# Tuning a minibinder against a bacterial monooxygenase

The starting design is a 90-residue minibinder that rests two of its helices against a bacterial antibiotic biosynthesis monooxygenase.

Target: MEKFALLARVEAKAGKEKEVLEFLKSALPLAEAEPDTVRWYALQLGPSTFGIFDTFETEAGRAAHLNGKIAEALMANAAELLATAPVIEQVELLAIK

Starting design: RRRPRELREEKREQRREAARRGGFRIEDLMLERQSNLEDIEDARRQGETFEEWVDEYVEDYRNPRDPLYERDARIARRVLRMQWDEVARR

On binder helix 2, I26, E27, M30, L31 and R33 cover a patch that includes target L66, N67, M75 and I88. On helix 4, R71 forms a salt bridge with target E72, I75 and V79 meet target M75, and M82 nestles among target A78, A79, L82, T84 and A85.

Every structure and outcome here is computed, not measured in a lab. Each mutant is built from and compared with the template, the best design so far, and replaces it only by improving on it.

## L29→K and R33→K

Is L29→K with R33→K predicted to strengthen or weaken binding?

Prediction: Weaken it greatly. Binder L29 has no stable contact, while R33 lies against target V87. The mutant cannot be placed reliably, and neither mutation can be singled out.

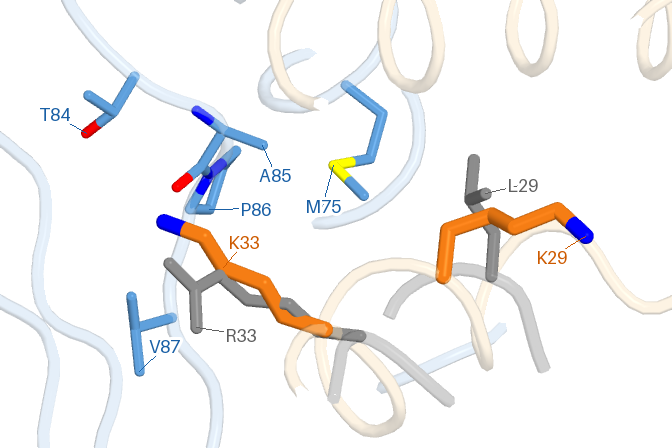
L29→K and R33→K overlaid on the template pose near target M75 and V87, with old side chains gray, new ones orange and target residues blue. These views use one predicted model apiece and draw its polar contacts as dashes; the text follows the consensus of the predictions, so the two can differ.

## E27→D and M82→L

After E27→D and M82→L, how well is the design expected to bind?

Prediction: Probably much less well. Binder E27 touches target L66 and hydrogen-bonds to N67, while M82 fills the alanine-rich patch. With both shortened, no dependable pose emerges, and either could be responsible.

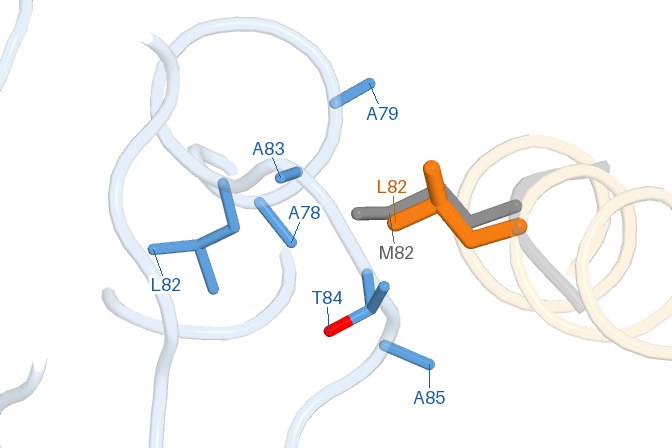
M82→L beside target A78, A79, L82 and A85.

## R78→Q

Is the R78→Q mutant modelled as a stronger or weaker binder than the template?

Prediction: Neither; it is about equivalent. Arginine rests on target A79, whereas glutamine only grazes A76 and A79, and binder I26 loses target E72. The charge at binder position 78 seems dispensable.

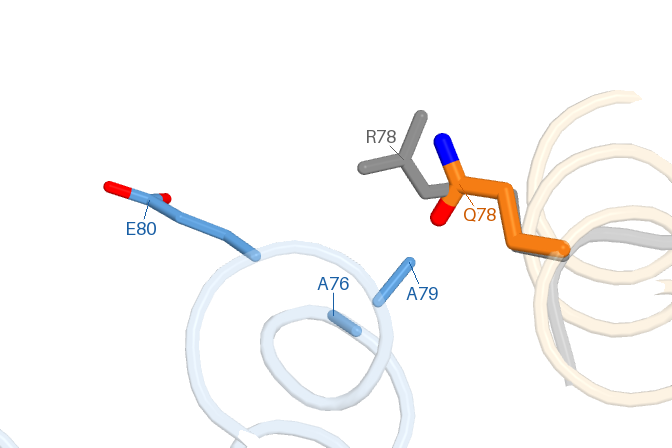
R78→Q near target A76, A79 and E80.

## M82→I

Is M82→I predicted to strengthen or weaken binding?

Prediction: Weaken it. Methionine's fit around target A78 and A85 gives way to an uncertain pose. Isoleucine is also hydrophobic, so the site probably prefers a longer, unbranched chain.

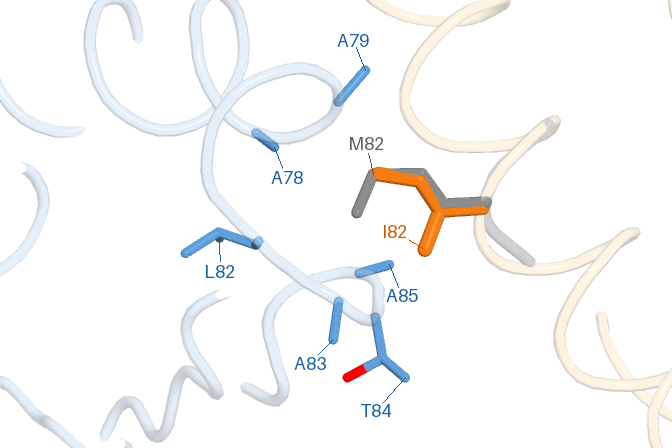
M82→I overlaid on the template pose beside target A78, L82 and A85.

## R25→S

After R25→S, how well is the design expected to bind?

Prediction: Probably less well. R25, in a binder loop, only brushes target A63 and N67, yet the serine mutant has no reliable placement. Such light contacts do not explain the loss.

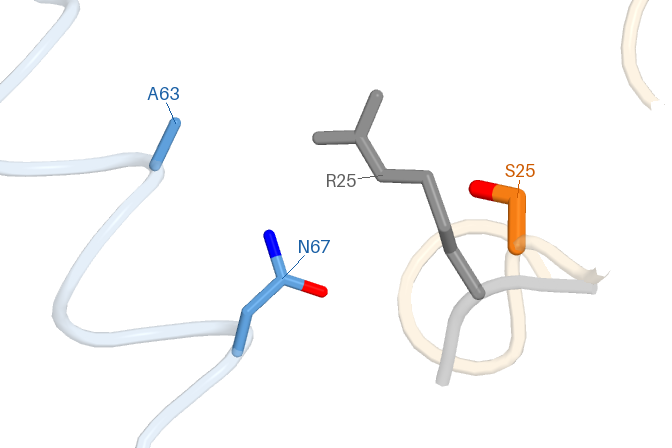
R25→S overlaid on the template pose near target A63 and N67.

## E27→D and R71→K

Do E27→D and R71→K give a stronger or weaker predicted binder?

Prediction: Neither; it is roughly level. Aspartate keeps target L66 but loses the hydrogen bond to N67. Lysine keeps the salt bridge to target E72, with less packing. Tolerance of aspartate here suggests that M82→L drove the earlier loss.

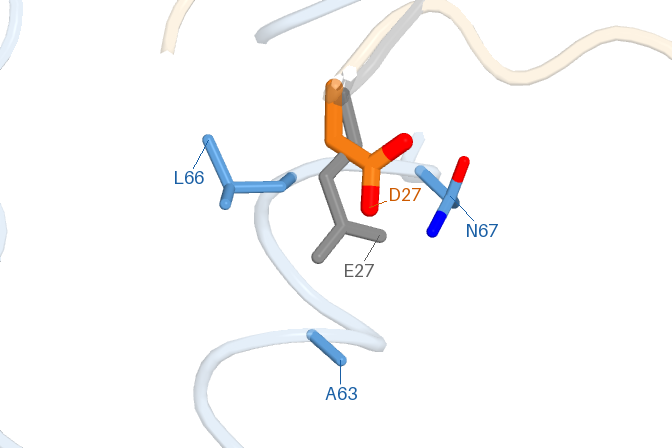
E27→D beside target A63, L66 and N67.

## E27→S and R78→Q

Is E27→S with R78→Q predicted to strengthen or weaken binding?

Prediction: Strengthen it, and this mutant becomes the template. Serine stays on target L66 without the hydrogen bond to N67, and glutamine rests on target A79. Binder I26 and M30 lose target E72 and A71, respectively.

Since R78→Q alone changes little, serine is the likelier contributor. The contacts do not explain the gain, though shedding a negative charge may help.

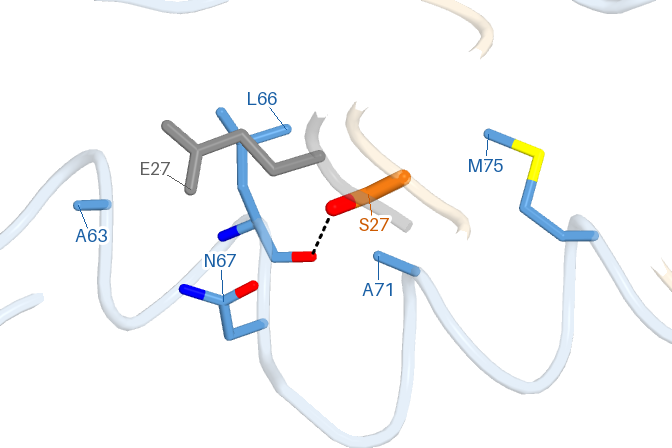
E27→S near target L66, N67 and A71.

## R25→P and L31→P

After R25→P and L31→P, how well is the design expected to bind?

Prediction: Probably less well. Binder position 25 still skims target N67, and S27 gains a backbone hydrogen bond to it. But where leucine covers target L66 and Q90, P31 scarcely reaches target I88. Lost packing and proline's tendency to disrupt helices are plausible causes.

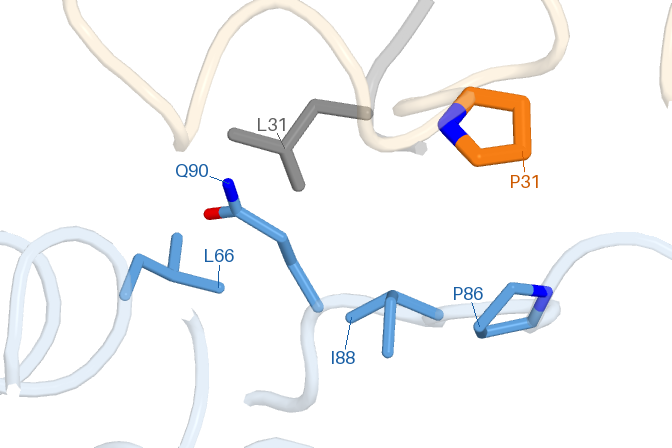
L31→P beside target L66, I88 and Q90.

## L31→P and I75→M

Do L31→P and I75→M give a stronger or weaker predicted binder?

Prediction: A far weaker one. The mutations disturb both contact helices, where L31 meets target L66 and Q90 and I75 meets target M75 and A76. No convincing pose remains, and the new methionine's share is unclear.

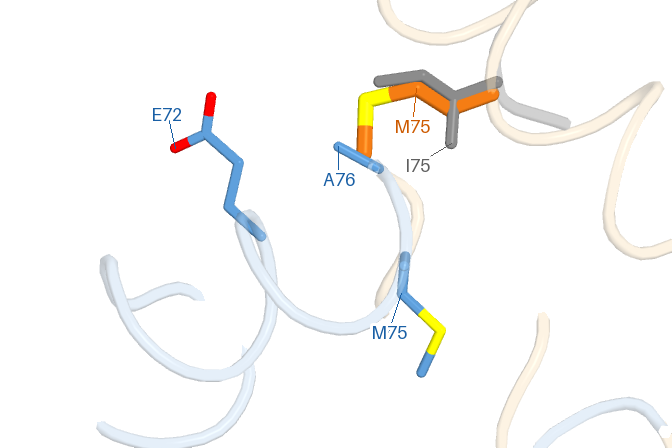
I75→M overlaid on the template pose near target E72, M75 and A76.

## M30→N

Is M30→N predicted to strengthen or weaken binding?

Prediction: Weaken it sharply. In this template, M30 sits among target M75, A85, P86 and I88, while the mutant finds no settled position. A short polar amide probably suits this hydrophobic surface poorly.

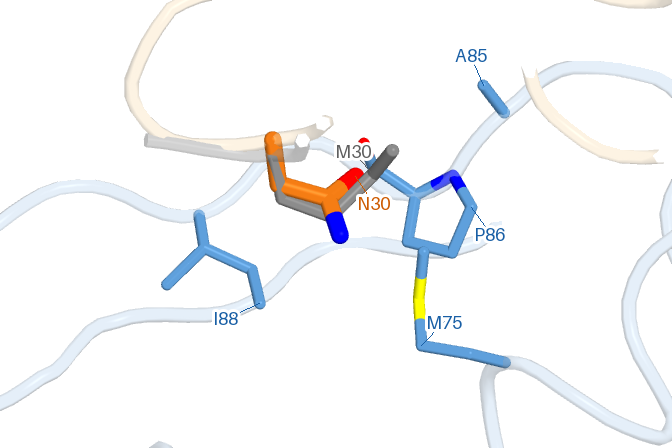
M30→N among target M75, A85, P86 and I88.

## R33→I, E86→M and R89→W

After R33→I, E86→M and R89→W, how well is the design expected to bind?

Prediction: Probably less well, and in a different pose. Binder position 33 leaves target V87 for E22, F23 and L81. Binder position 86, previously free, meets target E22, and W89 loses arginine's faint touch on target T84. The added hydrophobic surface may favor a competing site.

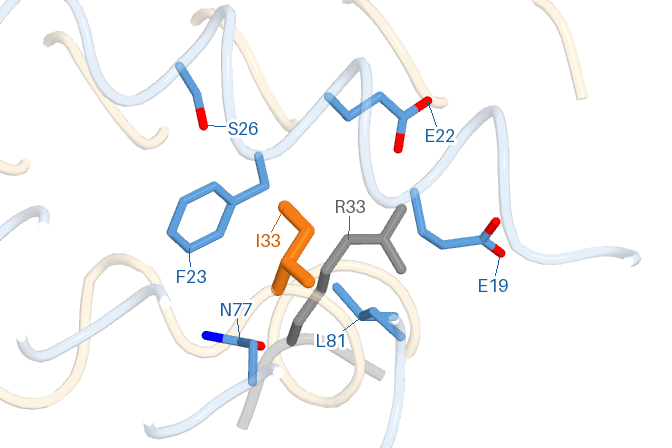
R33→I near target E22, F23 and L81, with the template overlaid on the mutant's pose.

## M30→I, L31→Q and E86→Q

Do M30→I, L31→Q and E86→Q give a stronger or weaker predicted binder?

Prediction: A much weaker one, without a trustworthy pose. Binder E86 has no regular partner, but M30 and L31 cover target L66, M75 and I88. A polar residue at position 31 could hurt, though this mutant cannot separate the effects.

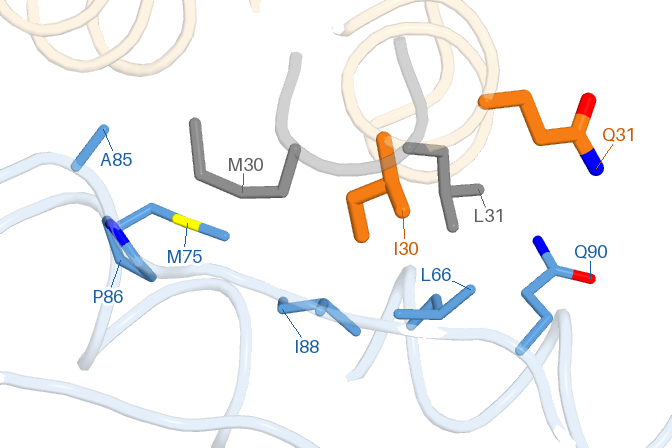
M30→I and L31→Q beside target L66, M75, I88 and Q90.

## I26→V and M82→A

Is I26→V with M82→A predicted to strengthen or weaken binding?

Prediction: Weaken it greatly. Binder I26 leans on target M75, and M82 reaches the patch around target A78. Trimming both leaves the pose unresolved, plausibly through lost hydrophobic packing.

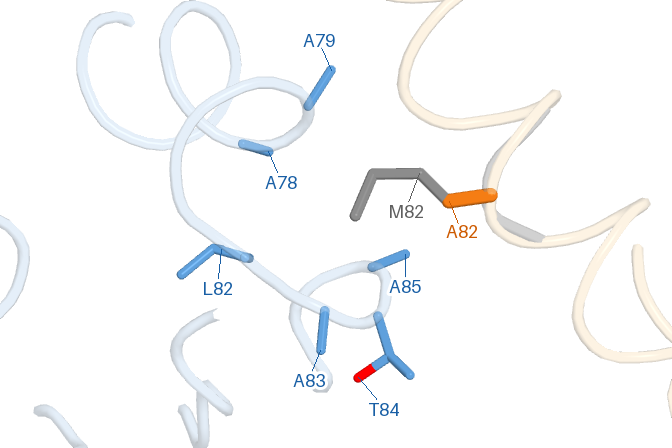
M82→A overlaid on the template pose beside target A78, L82 and A85.

## R71→E, E86→L and R89→K

After R71→E, E86→L and R89→K, how well is the design expected to bind?

Prediction: Probably far less well, with no clear placement. Binder R71 pairs with target E72, whereas E86 and R89 make little or no contact. Repulsion between the new glutamate and target E72 is a reasonable suspect, though it is not tested alone.

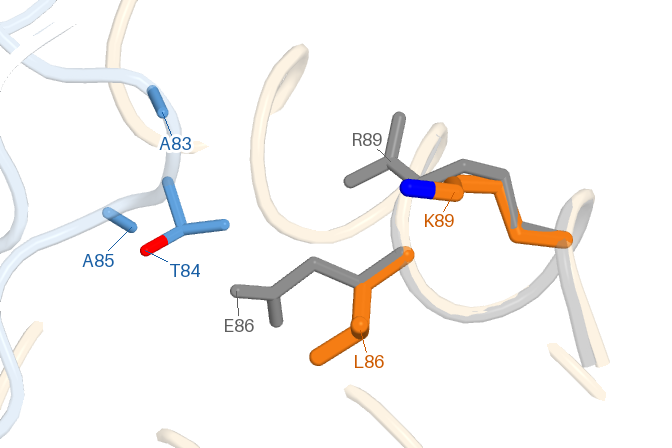
E86→L and R89→K overlaid on the template pose near target A83, T84 and A85.

## S27→H, R71→K and V79→L

Do S27→H, R71→K and V79→L give a stronger or weaker predicted binder?

Prediction: Neither; it is comparable. Histidine keeps target L66 and adds a hydrogen bond to N67, and lysine preserves the salt bridge. Leucine sits more firmly than valine on target M75, and binder L31 gains target I88. Extra contacts need not improve a design.

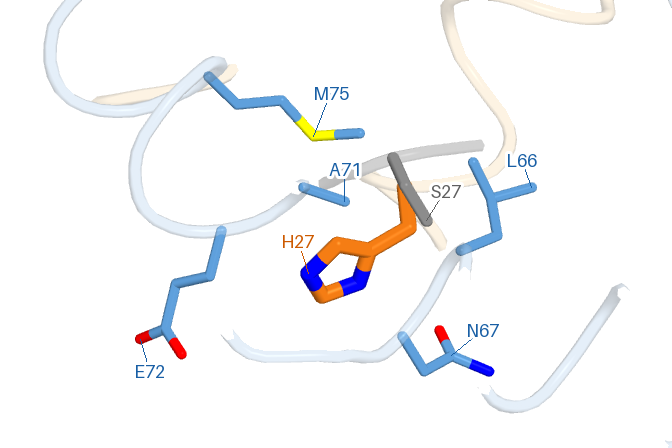
S27→H near target L66, N67 and A71.

## L31→G

Is L31→G predicted to strengthen or weaken binding?

Prediction: Weaken it. Glycine gives up leucine's contacts with target L66 and Q90, which suggests that hydrophobic bulk matters here. Binder D72 also ends up near target E72, bringing two negative charges together.

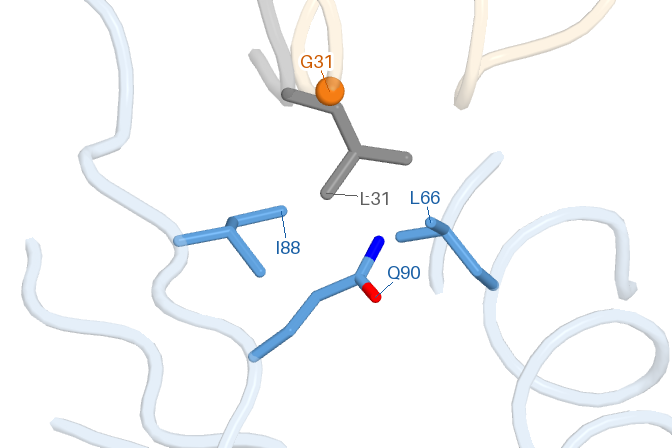
L31→G beside target L66, I88 and Q90.

## I26→Y

After I26→Y, how well is the design expected to bind?

Prediction: Probably about as well as before. Tyrosine retains target M75 and also reaches target E72. There seems to be room for a ring, but no clear reward.

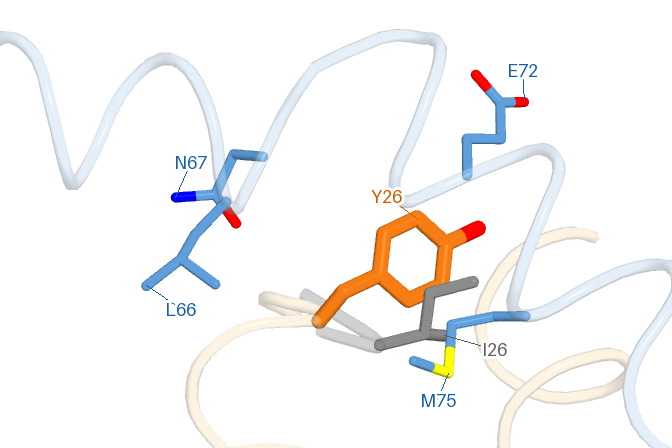
I26→Y near target N67, E72 and M75.

## D72→H

Is the D72→H mutant modelled as a stronger or weaker binder than the template?

Prediction: A much stronger one, and it becomes the template. Aspartate makes no lasting contact, and histidine only grazes target E72. Binder I26 shifts from target M75 to A71 and E72, gaining a backbone hydrogen bond to N67. Removing a negative charge near target E72 may let the binder settle more favorably.

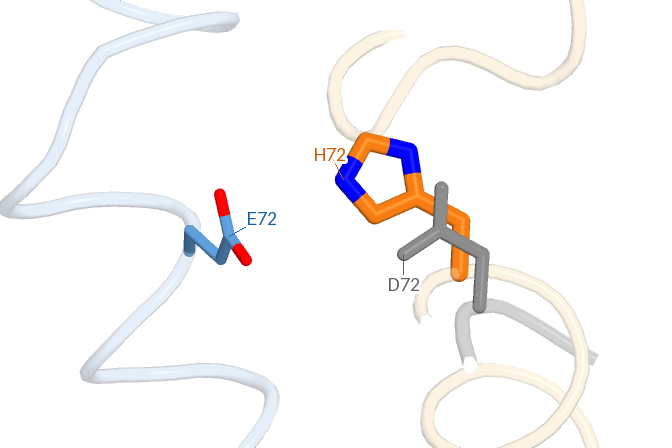
Binder D72→H beside target E72.

## M30→I, E32→A and R33→I

Are M30→I, E32→A and R33→I together predicted to strengthen or weaken binding?

Prediction: Strengthen it, and all three are kept. Binder M30 now touches target L66, A71, M75 and I88, and isoleucine retains all but A71. Binder position 33 moves from target V87 to M75, while position 32 stays out of contact.

More hydrophobic cover for target M75 may help, but no single mutation can take the credit. Both isoleucines also appear in poorer mutants, so context seems to matter.

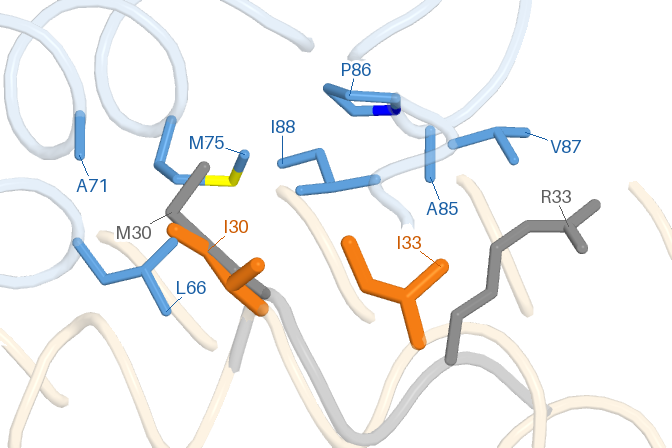
M30→I and R33→I among target L66, M75, V87 and I88.

## The resulting design

The best design overall carries E27→S, M30→I, E32→A, R33→I, D72→H and R78→Q. It is predicted to bind far better than the start, with a confidently modelled interface.

Final design: RRRPRELREEKREQRREAARRGGFRISDLILAIQSNLEDIEDARRQGETFEEWVDEYVEDYRNPRDPLYERHARIARQVLRMQWDEVARR

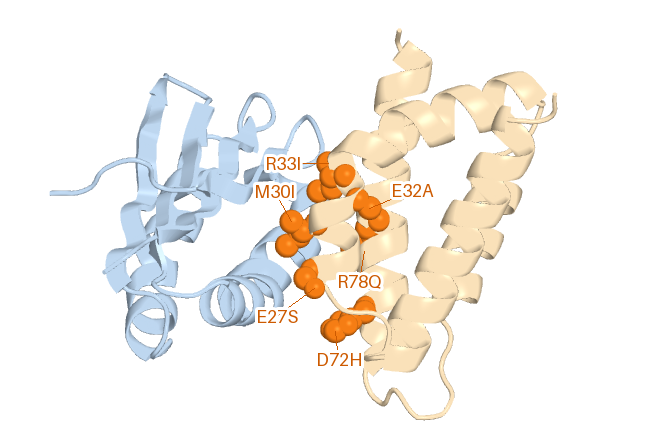
The whole final complex, with the target pale blue, the binder pale orange and side chains that differ from the start as orange spheres.

## What this target wants

The predictions favor hydrophobic cover over target L66, M75 and I88. Binder position 30 suits methionine or, in the final combination, isoleucine, and position 31 suits leucine. Binder L29, I33, I75 and V79 surround target M75. For the patch around target A78 and A85, methionine is the favored residue at binder position 82.

Near target E72, the predictions favor arginine or lysine at binder position 71 and histidine over aspartate at 72. Near target N67, they favor keeping binder R25, a bulky residue at 26 and a non-acidic one such as serine at 27.

They argue against asparagine at binder position 30, glycine or proline at 31, and shorter or branched side chains at 82. More tentatively, they discourage negative charge facing target E72 and adding several hydrophobic residues at the interface's edge, which may draw the binder to another site.